A binder for this site on GTP cyclohydrolase from Cohnella candidum has to recognize a largely polar surface. Glutamine, glutamate and histidine side chains project from a helix, next to loops that mix proline and valine with lysine and arginine. Polar groups are already well served by water, so an antibody that covers them has to offer suitable partners in return while fitting around the nonpolar patches between them.

The target sequence is: MFVISLKYKVPIQQVEHHLEAHRAFLEKYYANGHFLLSGRKVPRTGGLIVASGSDRDEIERIIAQDPFYVHQIADYEVTEFEPTQWDVRLDSMINSKE

The starting design is an antibody Fv: VH: EVQLQESGAELMKPGASVKISCKATGYTFTDYGMEWIKQRPGHSLEWIGEINPADGQTYYNEKVKGKVTFTADASSNTAYMQLSSLTSEDSAVYYCARLSSGGNYWGQGTTLTVSS VL: DIELTQSPATLSVTPGDSVSLSCRASQSIGRDLHWYQQKSHESPRLLIKYASQLASGIPSRFSGSGSGTDFTLSINSVETEDFGVYFCQQDYGFLLTFGGGTKLDIK

The predicted pose of the binder on its target:
């Protein structure tokens, strides 16, 4: 699994300007099962995406499709981790049938 | 009801510095950028820049770099703009604004007069 | 910098007339053009966002059109409360810029 940390590098008004397109990108990758959850950081300095899989090169290719990447809105830090503990409510997500 | 309340009018001498405040109410202060905009009498609006109150990150129009400094105090929900080395060219109305897709909100404006 | 050129500089009309105000961008900005009204001694008020979307609480006699470099604000049947200065603004680039304004005067 991956944690993708976004740090904004432009004014918030530019983040707002691209936010709808960014959300459409997220919806695409939720629908195809790559993304599990996402949200903005508190305080609002960037965002976070939790993604499935173990192929880092694939994650980098997906990031390249993000409007926030294309328009230089944020810097991306990708951290891979292996889940070893989780709440039972996440069992189907972590242990997906495939 | 989002409101942006600016500090009162300022009469300053050339070479002085001034600090204008903008107090935000009716929303989470750290969720949105705060814009600063200058308007000289009978002229259009000029974007000065933005501060992100969440982390204090600032962005300035290159034309005003070195003239202005933005700060924000999350504990008081207040943004500040300091202008230094004042000249007559700095005489204007200064607005704070939140320019977001969810709403467009402006302070009442702070009139700065710089006269010898 | 993206320059916005507004024309005419001043437009004198009688209440009930219909008018069109022009804004031209120095480069293509898609639909990233917004219109504001400013009355004497007041803060600007957003009228139109993203070229054609009416802002909340704005009368339907206001409308916007255009994309790319050429944009129009239209006021159908001007009312006495509509007199003031109108500005266009772009946020295509992170450096926000405003047009020079069009003053709408009573004839």
């Amino acid at each position: 699994m991956f944690v993708i940390s976004l740090k904004y590098k432009v004014p918030i008004q530019q983040v707002e300007h691209h936010l709808e397109a960014h959300r459409a990108f997220l919806e695409k990758y939720y629908a195809n099962g790559h993304f599990l959850l996402s949200g903005r950081k508190v305080p609002r300095t960037g965002g976070l995406i939790v993604a499935s899989g173990s192929d880092r090169d694939e994650i980098e290719r997906i990031i390249a499709q993000d409007p926030f990447y294309v328009h230089q809105i944020a810097d991306y830090e990708v951290t891979e981790f292996e889940p070893t503990q989780w709440d039972v409510r996440l069992d189907s997500m972590i242990n997906s049938k495939e | 009801e989002v409101q942006l309340q600016e500090s009162g009018a300022e009469l300053m001498k050339p070479g002085a510095s001034v600090k204008i405040s903008c107090k935000a109410t009716g929303y989470t202060f750290t969720d949105y950028g705060m814009e600063w905009i200058k308007q000289r009498p009978g002229h259009s609006l000029e974007w000065i820049g933005e501060i992100n109150p969440a982390d204090g990150q600032t962005y300035y129009n290159e034309k005003v770099k070195g003239k202005v400094t933005f700060t924000a105090d999350a504990s008081s929900n207040t943004a500040y703009m300091q202008l230094s080395s004042l000249t007559s060219e700095d005489s204007a109305v200064y607005y704070c604004a939140r320019l977001s897709s969810g709403g467009n909100y402006w302070g009442q404006g702070t009139t700065l007069t710089v006269s010898s | 910098d993206i320059e916005l050129t507004q024309s005419p500089a001043t437009l004198s009309v009688t209440p009930g007339d219909s008018v069109s105000l022009s804004c031209r961008a120095s480069q293509s900005i898609g639909r990233d053009l917004h219109w504001y009204q400013q009355k004497s001694h007041e803060s600007p008020r957003l009228l139109i966002k993203y070229a054609s979307q009416l802002a909340s609480g704005i009368p339907s006699r206001f409308s916007g059109s255009g994309s790319g470099t050429d944009f129009t604000l239209s006021i159908n049947s001007v009312e006495t409360e509509d007199f003031g200065v109108y500005f266009c603004q772009q946020d295509y680039g992170f450096l926000l810029t405003f047009g020079g304004g069009t003053k709408l005067d009573i004839k």

Residues are numbered sequentially along each chain, not by an antibody scheme. Nothing here is measured: the structures are modelled, and every effect on binding is a computational judgment of the modelled interface. Each candidate is built on and compared with the current lead, which at first is the starting design.

The first candidate is heavy-chain T30W+E50Y. T30 only grazes target R44, whereas E50 lies against target P11 and I12 and hydrogen-bonds to the backbone of I12 and Q13. The pair is expected to hurt, and the variant has no reliable modelled pose. A carboxylate suits the exposed backbone NH groups at the start of a helix, so losing it is a plausible cause, though the bulky tryptophan could also contribute.

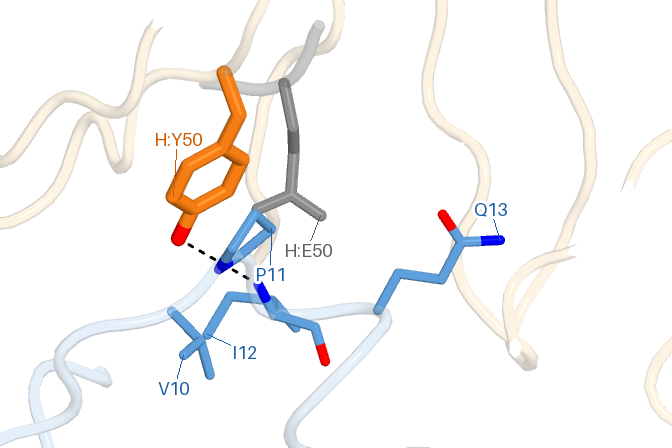
Heavy-chain E50Y beside target V10, P11, I12 and Q13, with the old side chain in gray, the new one in orange and target residues in blue. The close-ups each come from a single predicted structure, whose polar contacts are dashed; the text counts only contacts that most of the models share.

Heavy-chain N52E+A54D makes two CDR-H2 positions acidic. N52 rests on target I12 and hydrogen-bonds to the backbone of R44, while A54 sits against P43 and R44. The result is computed to be unfavorable, and the antibody cannot be placed with confidence. Although an arginine is close, the new charges may be poorly accommodated in a loop that already carries heavy-chain D55. Either swap could be responsible.

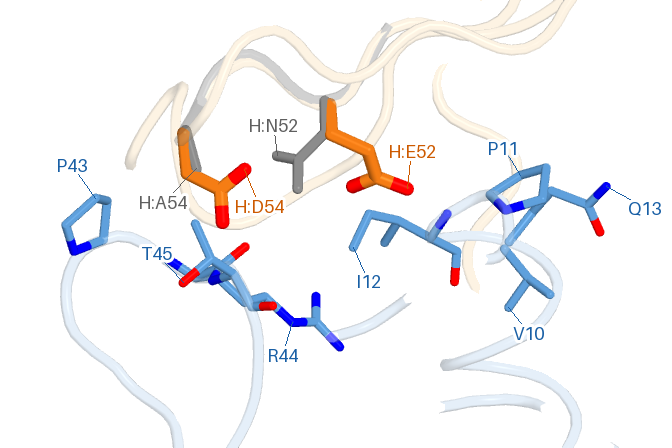
Heavy-chain N52E+A54D laid onto the earlier design's pose, with target V10 to Q13 and P43 to T45.

Light-chain D91E lengthens a CDR-L3 residue whose backbone hydrogen-bonds to target Q14. The swap is predicted to be neutral, so the lead stands. E91 keeps that bond, which needs no particular side chain, and reaches target H17, but the added contact brings no evident gain.

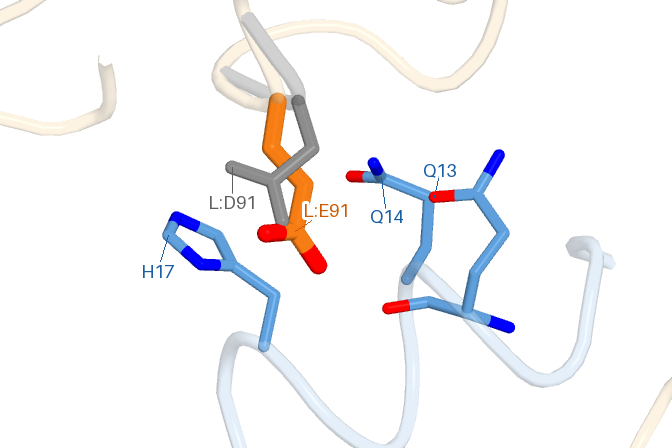
Light-chain D91E with target Q13, Q14 and H17.

Heavy-chain Y59 covers target K9, V10 and P11 and hydrogen-bonds to the V10 backbone. Enlarging it with Y59W is predicted to be tolerated, without improving on the lead. Tryptophan still covers V10 and P11 but gives up K9 and the hydrogen bond. This suggests that an aromatic face against the nonpolar residues matters more than the hydroxyl.

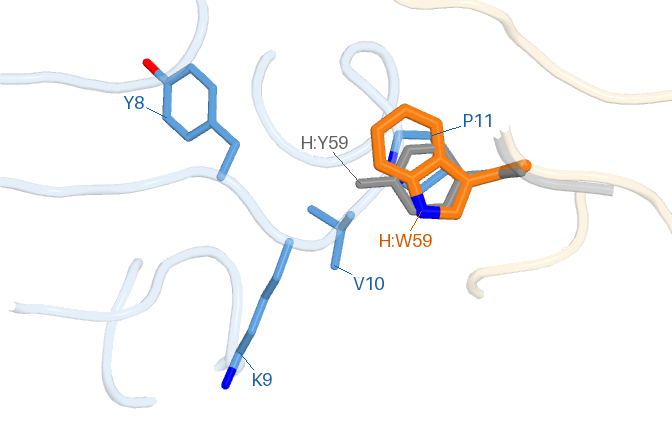
Heavy-chain Y59W with target Y8, K9, V10 and P11.

Heavy-chain N52A removes the amide that lies on target I12 and bonds to the R44 backbone. Binding is expected to stay much the same, and the swap is not kept. Alanine only brushes I12, while new contacts appear between heavy-chain S100 and target E16, and from light-chain Y50 and D91 to target H17. These may offset the loss, and the asparagine appears dispensable.

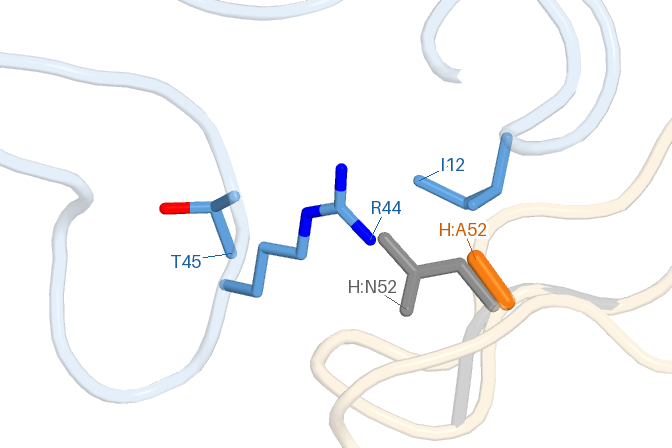
Heavy-chain N52A with target I12, R44 and T45.

Heavy-chain G33A adds a methyl group in CDR-H1, where glycine makes only slight contact with target I12. This is predicted to be damaging, and no dependable pose emerges. There may be no room for a side chain next to I12, or the loop may need a backbone shape that glycine adopts most easily.

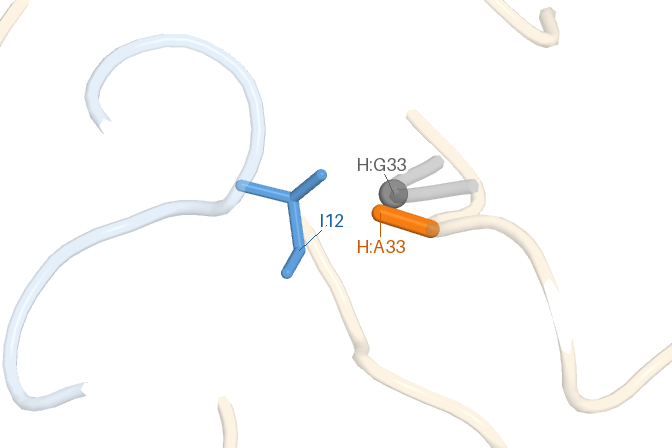
Heavy-chain G33A with target I12.

The next candidate is light-chain Y50N+D91H. Y50 skims target H17, and D91 has its backbone bond to Q14. The combination is expected to help and becomes the current lead. N50 has no consistent target contact, while H91 retains the Q14 bond and adds a hydrogen bond to H17. Histidine can donate or accept a hydrogen bond, which may suit this polar face, but its share cannot be separated from that of removing the tyrosine.

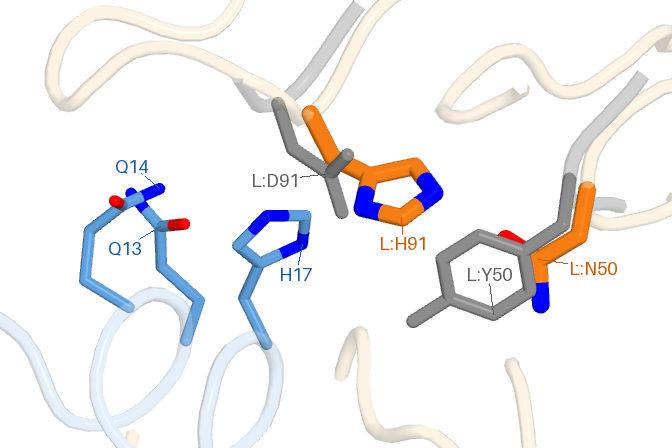
Light-chain Y50N+D91H with target Q13, Q14 and H17.

Heavy-chain Y32W enlarges a ring that lightly touches target E16 and R44. The computed effect is neutral, and the tyrosine stays. W32 settles against E16 and no longer reaches R44, so the position seems to have room for a larger ring without rewarding it.

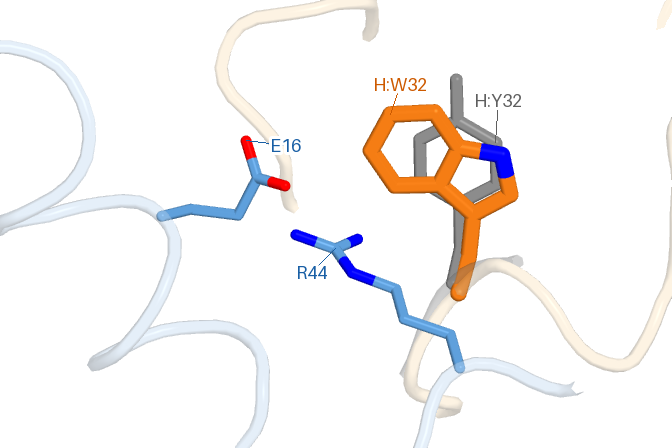
Heavy-chain Y32W with target E16 and R44.

Light-chain G93H puts a side chain on a glycine whose backbone hydrogen-bonds to target Q14. The swap is computed to be favorable and joins the lead. H93 makes only glancing contact with Q14, and the backbone bond is gone, so its contacts do not explain the gain. One possibility is that replacing glycine steadies CDR-L3.

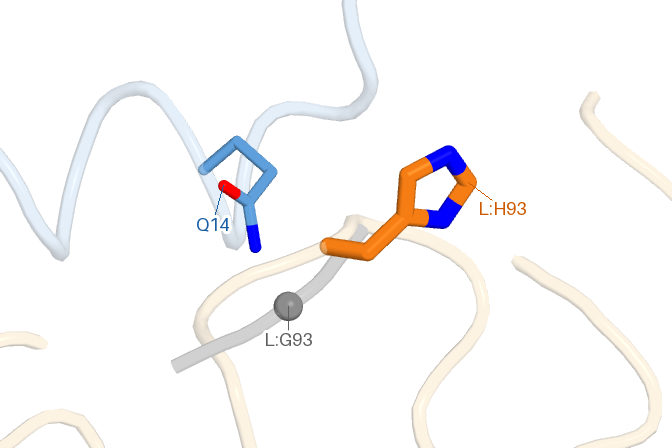
Light-chain G93H with target Q14.

Heavy-chain G33F + light-chain F94R alters both chains. G33 is the glycine just touching target I12, and F94 nestles against target P11 and Q14, with its backbone bonded to Q13. The candidate is predicted to be severely damaging and has no trustworthy pose. Since even alanine is unfavorable at heavy-chain 33, phenylalanine is a likely culprit. Trading a ring on proline for a charged chain may add to the harm, but that swap is not tested alone.

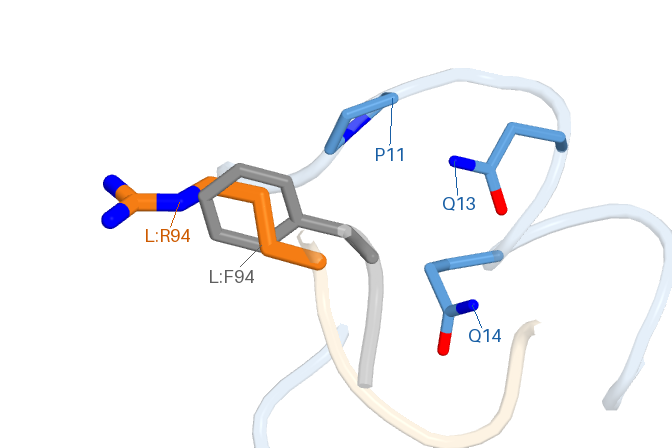
Light-chain F94R laid onto the earlier design's pose, with target P11, Q13 and Q14.

Heavy-chain E50M + light-chain F94P replaces two residues that meet target P11. E50 also contacts I12 and bonds to the I12 and Q13 backbone, while F94 touches Q14 and bonds to Q13 through its own backbone. Together the swaps are expected to hurt badly, leaving the binding mode uncertain. Methionine cannot reproduce the carboxylate's hydrogen bonds, and proline has neither an aromatic ring nor a backbone NH, so either could be at fault.

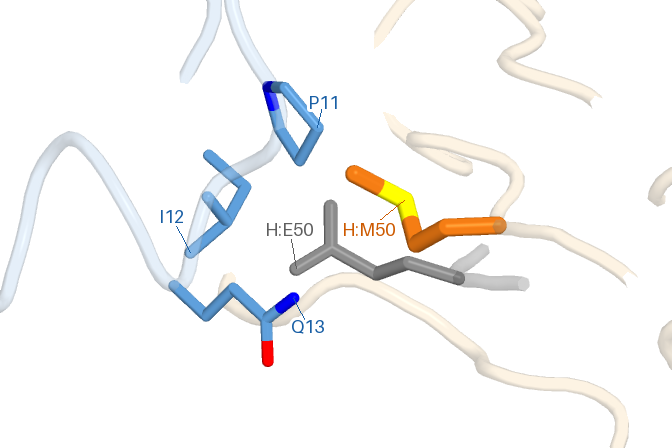
Heavy-chain E50M with target P11, I12 and Q13.

Heavy-chain A54G removes the methyl group that rests on target P43 and R44. This is predicted to be advantageous and is carried forward. G54 keeps only a faint contact with P43, so the gain does not seem to come from extra packing. Glycine may ease the CDR-H2 turn or relieve crowding against the target loop, which would also fit the poor showing of the candidate containing A54D.

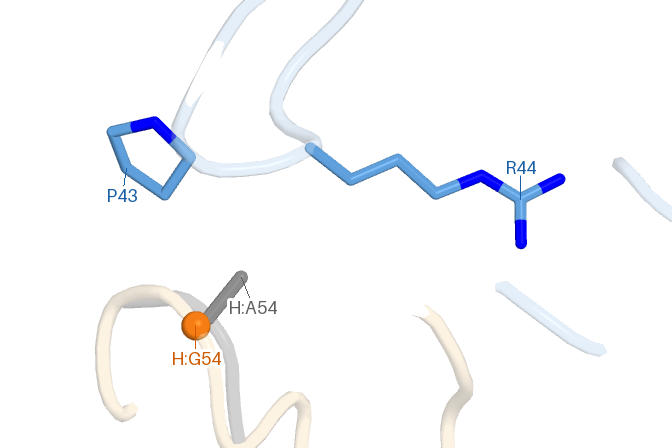
Heavy-chain A54G with target P43 and R44.

Heavy-chain E35P replaces a glutamate that lies against target Q13. The outcome is computed to be strongly unfavorable, with no convincing placement of the antibody. Proline removes a polar neighbor of Q13 and may also distort the strand that supports CDR-H1, so the damage need not reflect the lost contact alone.

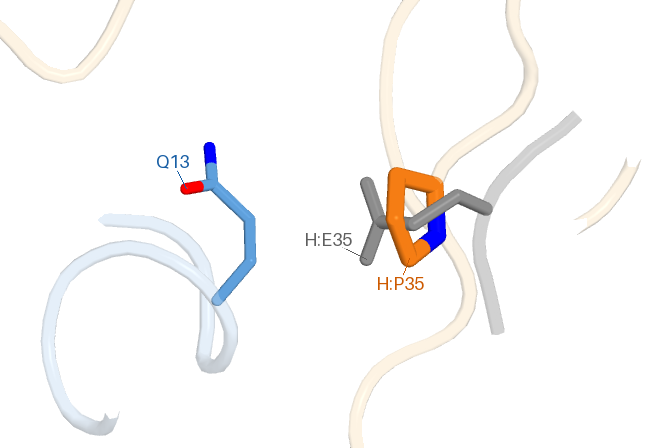
Heavy-chain E35P with target Q13.

Heavy-chain D31E+N104D comes next. D31 forms a salt bridge with target R40 in the starting design, but in the current lead it has only its backbone bond to R44. N104, in CDR-H3, has no lasting target contact. The pair is expected to help and becomes the new lead. E31 keeps the R44 bond, and D104 stays off the target. The visible change is at light-chain H91, which gives up its hydrogen bond to target H17 and now packs against Q13, bonding to its side chain and backbone. A small shift in the fit may underlie the gain, but neither swap can be credited alone.

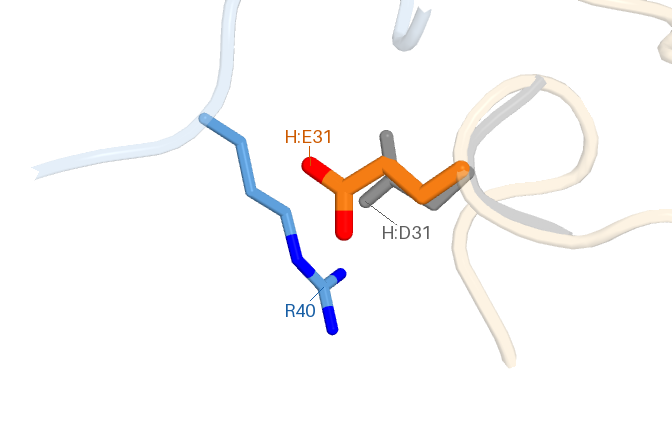
Heavy-chain D31E with target R40.

In heavy-chain S101T + light-chain H91S, one side chain grows and the other shrinks. S101 hydrogen-bonds to target E16 through both backbone and side chain and touches L19. H91 bonds to target Q13 and lies against Q13 and H17. The candidate is predicted to be damaging and is dropped. T101 keeps the E16 bonds and adds one to its backbone, but touches E20 in place of L19. S91 bonds to Q14 and H17 and loses Q13. Plenty of hydrogen bonds remain, so the cost may lie in the lost fit around Q13 or L19.

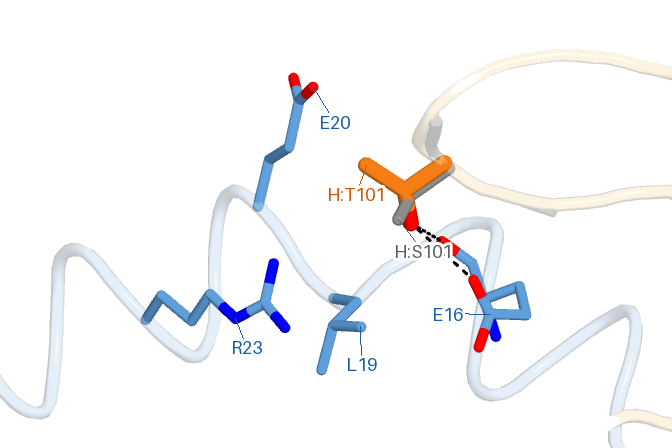
Heavy-chain S101T with target E16, L19, E20 and R23.

Heavy-chain E50Y is now tried alone, on a lead in which E50 still sits on target P11 and I12 and bonds to the I12 and Q13 backbone. It is computed to be highly unfavorable, and no reliable pose is found. This time the loss belongs to one swap. Neither candidate with tyrosine here fares well, nor does the one with methionine, which supports the inference that the start of the target helix needs this carboxylate.

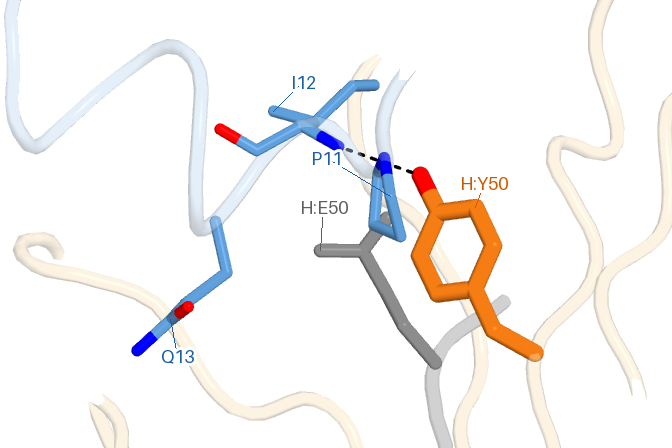
Heavy-chain E50Y with target P11, I12 and Q13.

The best design overall carries heavy-chain D31E+A54G+N104D and light-chain Y50N+D91H+G93H. It is predicted to bind far better than the starting design, and its interface is modelled with confidence.

Its sequence is: VH: EVQLQESGAELMKPGASVKISCKATGYTFTEYGMEWIKQRPGHSLEWIGEINPGDGQTYYNEKVKGKVTFTADASSNTAYMQLSSLTSEDSAVYYCARLSSGGDYWGQGTTLTVSS VL: DIELTQSPATLSVTPGDSVSLSCRASQSIGRDLHWYQQKSHESPRLLIKNASQLASGIPSRFSGSGSGTDFTLSINSVETEDFGVYFCQQHYHFLLTFGGGTKLDIK

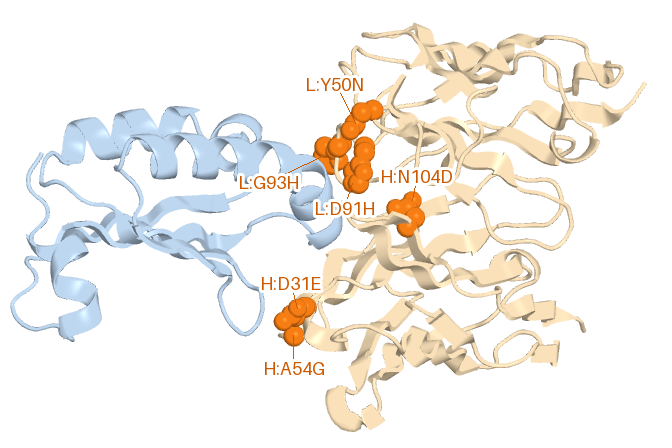
The whole final complex, with the target in pale blue, the binder in pale orange and side chains that differ from the start as orange spheres.

The predictions favor a binder centered on target P11 to H17. The clearest preference is for glutamate at heavy-chain 50, bonding to the I12 and Q13 backbone, with glycine at heavy-chain 33 beside I12. Target Q13 is flanked by heavy-chain E35 and light-chain H91 and L96. Aromatic rings cover target P11: tyrosine or tryptophan serves at heavy-chain 59, and light-chain F94 is worth keeping, although it is only ever changed alongside another suspect swap. Farther along the helix, the small polar heavy-chain S101 bonds to target E16, and light-chain D32 bonds to H17.

At the edges, the predictions favor glycine at heavy-chain 54 by the target's P43 loop and histidine at light-chain 93, even though each barely reaches the target. Light-chain N50+H91 and heavy-chain E31+D104 are supported only as pairs. The changes to avoid are replacing heavy-chain E50 with a bulky or nonpolar residue, adding a side chain at heavy-chain 33, placing proline at heavy-chain 35, and making heavy-chain 52 and 54 acidic together. Larger rings at heavy-chain 32 and 59 bring no predicted benefit.